The target is a gamma-butyrobetaine hydroxylase-like N-terminal domain-containing protein from Chloroflexota.

Target sequence: MSMTPQYSGNSAAPTQVDMTGTGVQITWDNGQVCTYPYRYLRLQCACAACVEEMTGRAILNVAQVPDDIIAADHLMVGKYAIQFLWTDGHDSGIYPYEMLLKLAVKDDAVICDDQS

Starting minibinder sequence: SPPRRFVRTMREFKKLPIPDVVRRFLDEAIRIVQSSELSNREKDRALLTVLRFIAAEAAKQPRETRLRLYLIAKVIWRMAKIFAALAQ

Predicted structure:
Amino acid sequence: MSMTPQYSGNSAAPTQVDMTGTGVQITWDNGQVCTYPYRYLRLQCACAACVEEMTGRAILNVAQVPDDIIAADHLMVGKYAIQFLWTDGHDSGIYPYEMLLKLAVKDDAVICDDQS
Amino acid sequence: SPPRRFVRTMREFKKLPIPDVVRRFLDEAIRIVQSSELSNREKDRALLTVLRFIAAEAAKQPRETRLRLYLIAKVIWRMAKIFAALAQ
Repeated sequence: MSMTPQYSGNSAAPTQVDMTGTGVQITWDNGQVCTYPYRYLRLQCACAACVEEMTGRAILNVAQVPDDIIAADHLMVGKYAIQFLWTDGHDSGIYPYEMLLKLAVKDDAVICDDQS
Repeated sequence: SPPRRFVRTMREFKKLPIPDVVRRFLDEAIRIVQSSELSNREKDRALLTVLRFIAAEAAKQPRETRLRLYLIAKVIWRMAKIFAALAQ
């Protein structure tokens, strides 16, 4: 099976991003509204401070991410990713849309509903 | 202008019930933005350092004060991103 089709049904872009009481809520242009819990999403950060580039090993100490962490703000990066400011001061994480969509499919922590 | 608006906003934040150490961090943020000696990249990096100090202080505060410090951090972050964009 080819892994190169970039126009397949697993491609989408956000139409809205909301910081809710429980998590980052993303309205995708594929008809889904997905809520990413804050602490869960913070722990998925793949930046060089959180994940060792050569091995993929987690550098981020889970115990040091507060239970009550939230995303204080976000910015869109190009047409492909979202950057968050976390309340622990961490801001170097870039979250590609592809990554966020994969998390929504594979992880029960992410709750998605269809747009009504 | 974004720098002038930022300075005005930092001065308003200094009037809020926030720790005195944070008021000093806001003074530093103002000094950074107004500097004629710092490059845009240096301003970006310096503002992020101030932001990290504010985040560390917020962790020590009760919820109401903590929420104010998150708002302050957000404003500093947006200004840092403007300098980052100007530095490229």

Every structure and every change in binding described here is a computed prediction rather than a measurement.

The first variant, L51I in the binder's third helix, leaves predicted binding essentially unchanged. Leu51 rests against the target's Leu85 and Gly89, whereas isoleucine, which branches closer to the backbone, only grazes them. Elsewhere, binder Ala55 settles against target Asp88, and binder Lys81 trades a hydrogen bond to target Gln83 for a salt bridge with Asp91. These gains and losses may cancel, and the starting sequence remains the working design.

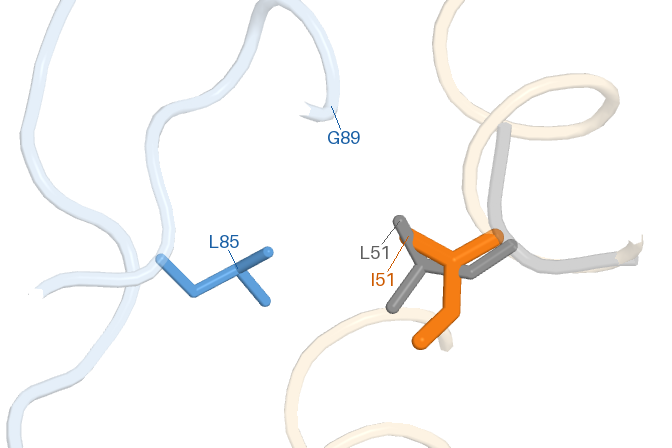
L51I beside target Leu85 and Gly89, with the old side chain in gray, the new one in orange and target residues in blue. Dashes in these pictures mark polar contacts in a single prediction; the discussion ignores those that don't recur across predictions.

A73S, in the fourth helix, ranks far worse. Binder Ala73 makes only glancing contact with target Leu85, yet with serine the model cannot place the binder reliably. A hydroxyl next to a greasy leucine may give up water without finding a hydrogen-bond partner in return. Alanine stays.

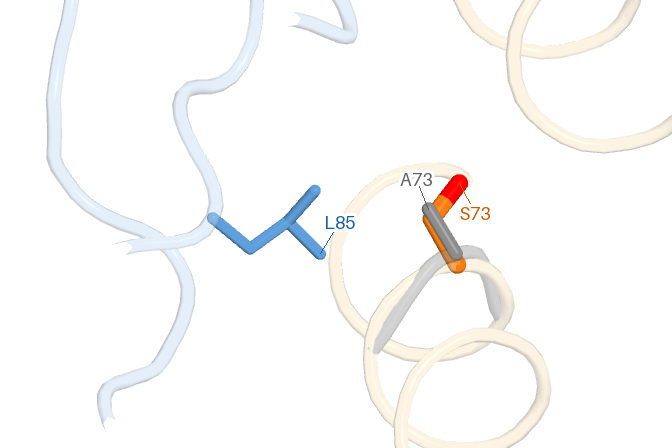
A73S, overlaid on the working design's pose, near target Leu85.

With R52E in the third helix, predicted binding is sharply reduced. Binder Arg52 forms a salt bridge with target Asp91, while the glutamate variant has no convincing bound arrangement. The swap reverses the charge facing an acidic loop residue, so repulsion is a likely cause, and arginine is retained.

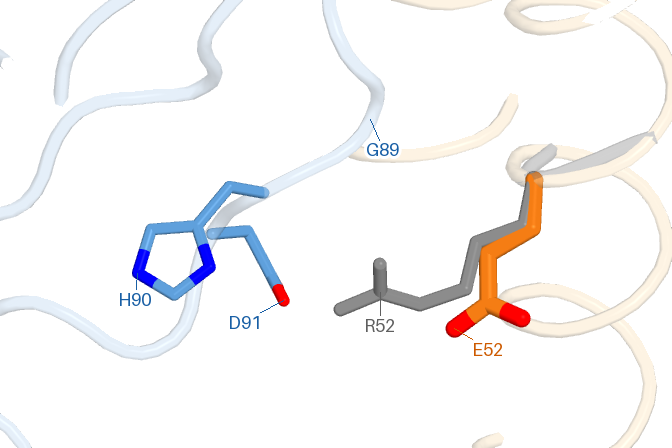
R52E, overlaid on the working design's pose, with target Gly89, His90 and Asp91.

A55F, also in the third helix, outperforms the working design in silico. The binder's small Ala55 just brushes target Thr87, Asp88 and Gly89, whereas phenylalanine lies against Leu85, Thr87 and Gly89, where a target strand runs into a loop. Binder Leu51 loses its contact with Gly89, and binder Arg66 its salt bridge with target Asp68, but the surface buried by the ring appears to outweigh both. A55F is carried forward.

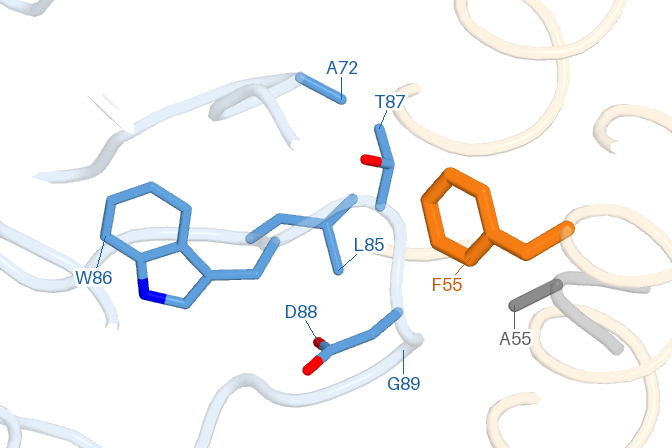
A55F with target Ala72, Leu85, Trp86, Thr87, Asp88 and Gly89.

F55H makes the design far less likely to bind, by the model. Where binder Phe55 covers target Leu85, Thr87 and Gly89, histidine yields no dependable complex. Its ring is also flat, but smaller and much more polar, which suggests that this patch needs a hydrophobic partner. The working design keeps Phe55.

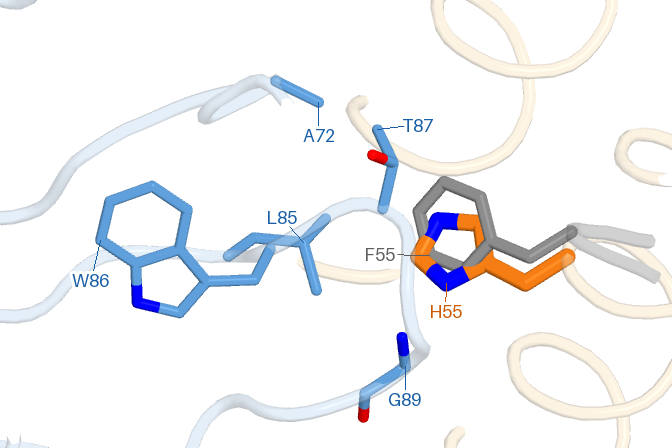
F55H with target Ala72, Leu85, Trp86, Thr87 and Gly89.

Predicted binding improves with L48M in the third helix. Binder Leu48 scarcely reaches target Asp91, but methionine rests against it, plausibly because its unbranched chain is longer and more flexible. Binder Lys81 also switches from its hydrogen bond with target Gln83 to a salt bridge with Asp91, so some of the benefit may be indirect. Met48 joins the working design.

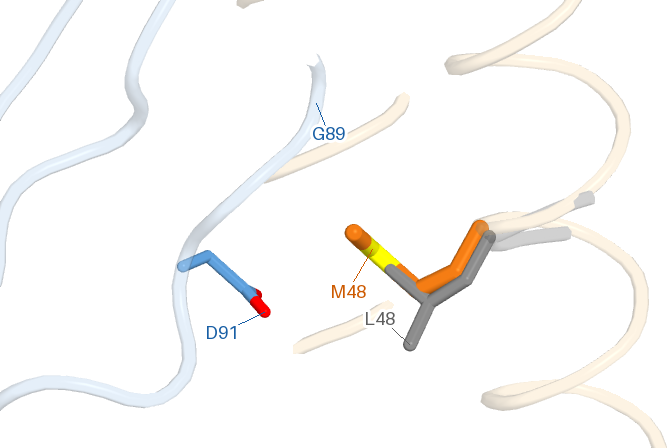
L48M beside target Gly89 and Asp91.

W77N, in the fourth helix, underperforms by a wide margin in silico. Binder Trp77 spans two target strands, touching Asp73, His74 and Leu75 on one and Gln83, Phe84 and Leu85 on the other, and it both contacts and hydrogen-bonds to Asp91. With asparagine, the model finds no trustworthy placement. A small amide can donate a hydrogen bond, but presumably cannot replace the broad face of the indole. Trp77 stays.

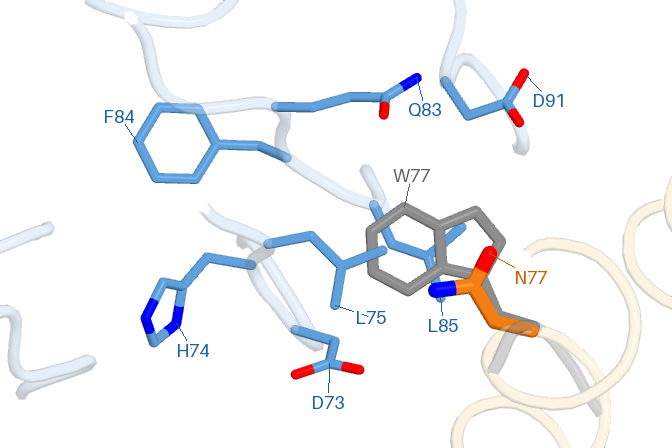
W77N among target Asp73, His74, Leu75, Gln83, Phe84, Leu85 and Asp91.

The F55Y variant ranks worse and is set aside. In the current working design, binder Phe55 touches target Leu85, Trp86, Thr87 and Gly89, and tyrosine keeps all of these except Trp86. Its added hydroxyl may shift the ring or be costly to bury, in line with the poor showing of polar histidine here.

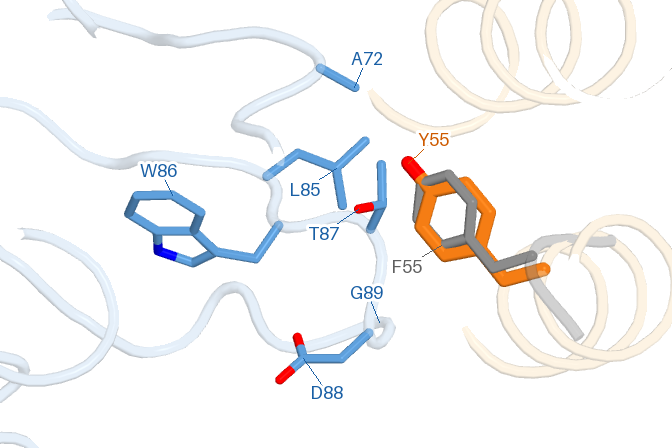
F55Y with target Ala72, Leu85, Trp86, Thr87, Asp88 and Gly89.

L51F greatly reduces predicted binding. Binder Leu51 sits against target Leu85, and phenylalanine in its place leaves the binding mode uncertain. A rigid ring may be too bulky for this space, one helical turn from the binder's own Phe55, so the swap is dropped.

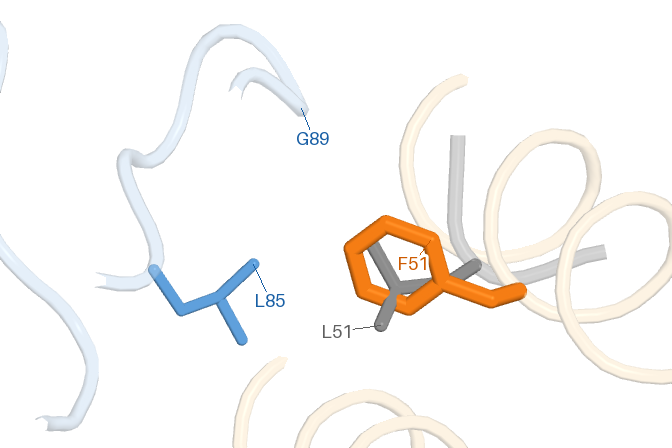
L51F beside target Leu85 and Gly89.

By the model, the W77V variant is much less likely to bind. It gives no reliable complex in place of the one where binder Trp77 lies across the target strands and hydrogen-bonds to Asp91. Since nonpolar valine and polar asparagine both fare poorly, the size and shape of tryptophan probably matter, beyond hydrophobicity alone. Trp77 is kept.

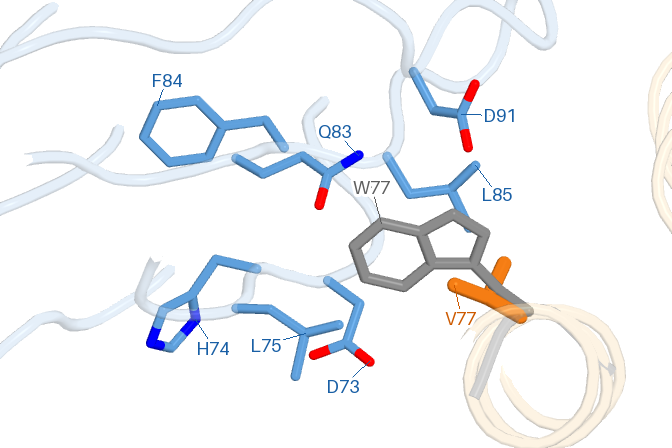
W77V, overlaid on the working design's pose, with target Asp73 to Leu75, Gln83 to Leu85 and Asp91.

L51I, tried again with Met48 and Phe55 in place, ranks better. Leucine and isoleucine both lean on target Leu85, while neighboring binder Arg52 gives up its salt bridge with target Asp91 and moves against Gly89. These contacts do not clearly explain the gain, though isoleucine may fit better between its new neighbors. A swap that is neutral in one background can thus help in another, and Ile51 enters the working design.

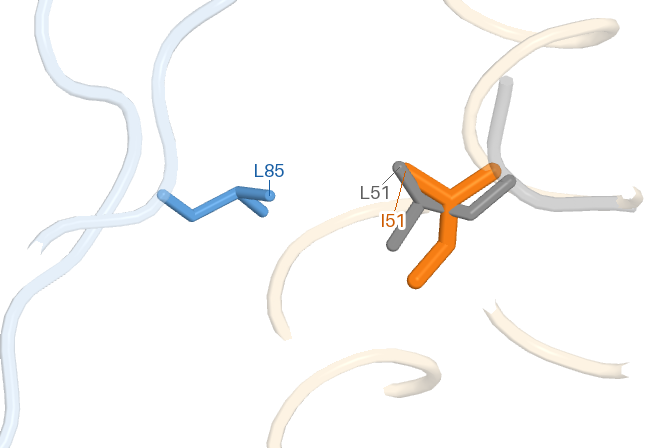
L51I beside target Leu85.

R78A, in the fourth helix, underperforms in silico. Binder Arg78 forms a salt bridge with target Asp73, hydrogen-bonds to the backbone of His74 and lies along Leu75, whereas alanine makes no lasting contact. Binder Arg52 also loses its packing and a backbone hydrogen bond at target Gly89. A new contact between binder Lys74 and target Ala72 apparently cannot make up for all this, and Arg78 remains.

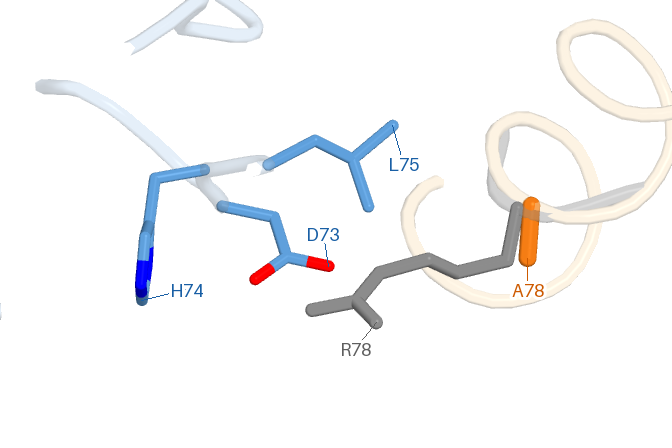
R78A with target Asp73, His74 and Leu75.

Predicted binding is improved by F53Q in the third helix. Neither phenylalanine nor glutamine at this binder position engages the target consistently, so the contacts offer no explanation. One possibility is that a polar, helix-friendly side chain better suits the binder's own fold. Gln53 is carried forward.

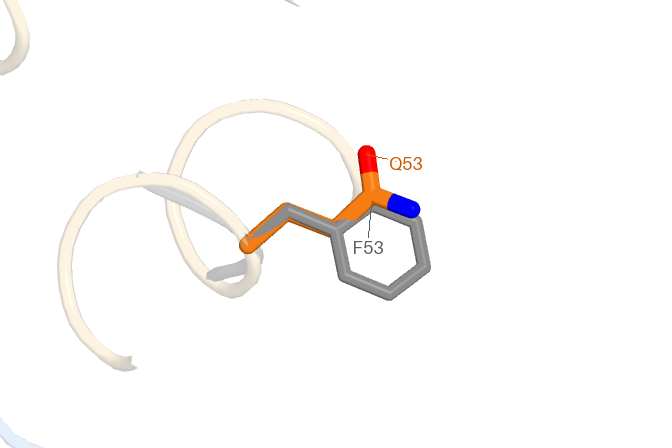
F53Q on the binder, with no target residue close enough to be drawn.

K74H, in the fourth helix, ranks worse. Binder Lys74 rests against target Asp73, and histidine preserves that contact while adding a hydrogen bond to it. Histidine is mostly uncharged at neutral pH, however, so the new bond may be worth less than a positive charge near the aspartate. The working design retains lysine.

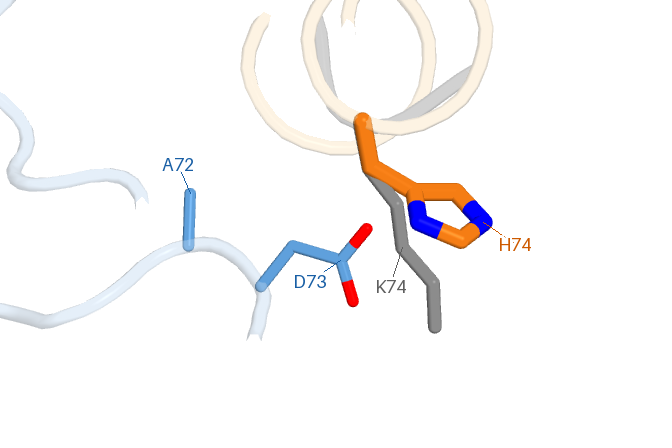
K74H beside target Ala72 and Asp73.

With I82L, also in the fourth helix, predicted binding is about the same. Neither side chain holds a steady contact with the target, and exchanging two similarly hydrophobic isomers probably alters little. The binder keeps Ile82.

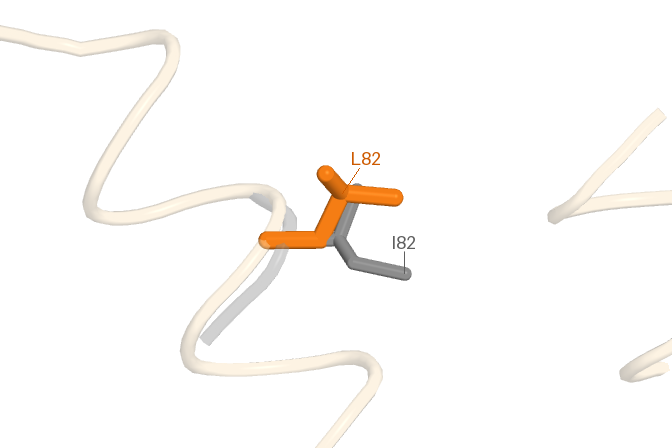
I82L on the binder, with no target residue near enough to be shown.

F55T underperforms the working design in silico. Threonine still meets target Thr87 and Gly89 in the loop, but loses the contact that binder Phe55 makes with Leu85 on the strand. Shorter and more polar, it seems unable to cover the hydrophobic part of the patch, and Phe55 stays.

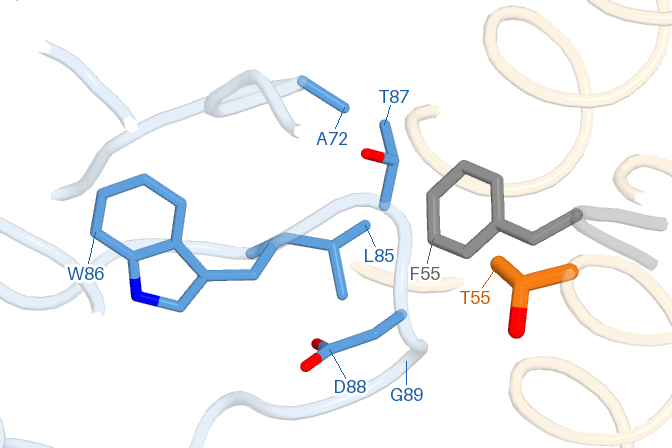
F55T with target Ala72, Leu85, Trp86, Thr87, Asp88 and Gly89.

The best design of the series carries L48M/L51I/F53Q/A55F. It ranks far better than the starting sequence, and its interface is predicted with confidence.

Final sequence: SPPRRFVRTMREFKKLPIPDVVRRFLDEAIRIVQSSELSNREKDRALMTVIRQIFAEAAKQPRETRLRLYLIAKVIWRMAKIFAALAQ

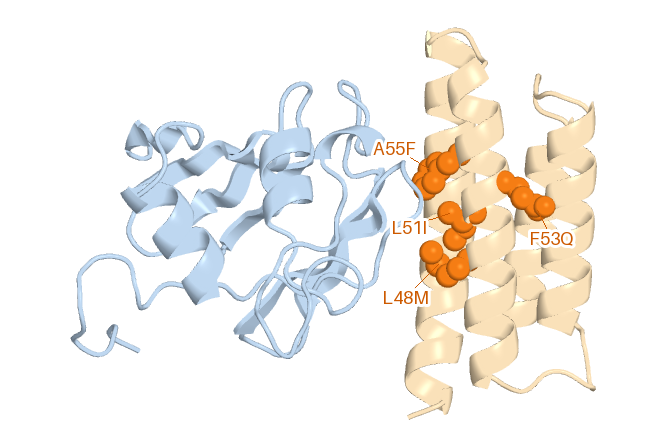
The whole final complex, with the target in pale blue, the binder in pale orange and the L48M/L51I/F53Q/A55F side chains as orange spheres.

Against this target, the predictions favor a binder that covers the strand surface around Leu75 and Leu85 with hydrophobic groups and offers positive charges to Asp73 and Asp91. On the binder's fourth helix, Trp77 supplies a broad ring across the strands and a hydrogen bond to target Asp91. Binder Lys74 and Arg78 are favored as long, basic side chains beside target Asp73, and binder position 73 does better with nonpolar alanine than with serine. In the model, binder Tyr70 also meets target Ile70 and Thr87, and binder Lys81 pairs with target Asp91, although no swap tests either.

On the binder's third helix, the predictions favor flexible methionine at 48, aliphatic isoleucine at 51 once its neighbors are in place, arginine at 52 and a nonpolar phenyl ring at 55, with glutamine preferred at 53, outside the interface. They argue against shrinking binder Trp77 or Arg78, exchanging Lys74 for histidine, or introducing a bulky ring at 51, a negative charge at 52 or a polar group at 55 or 73.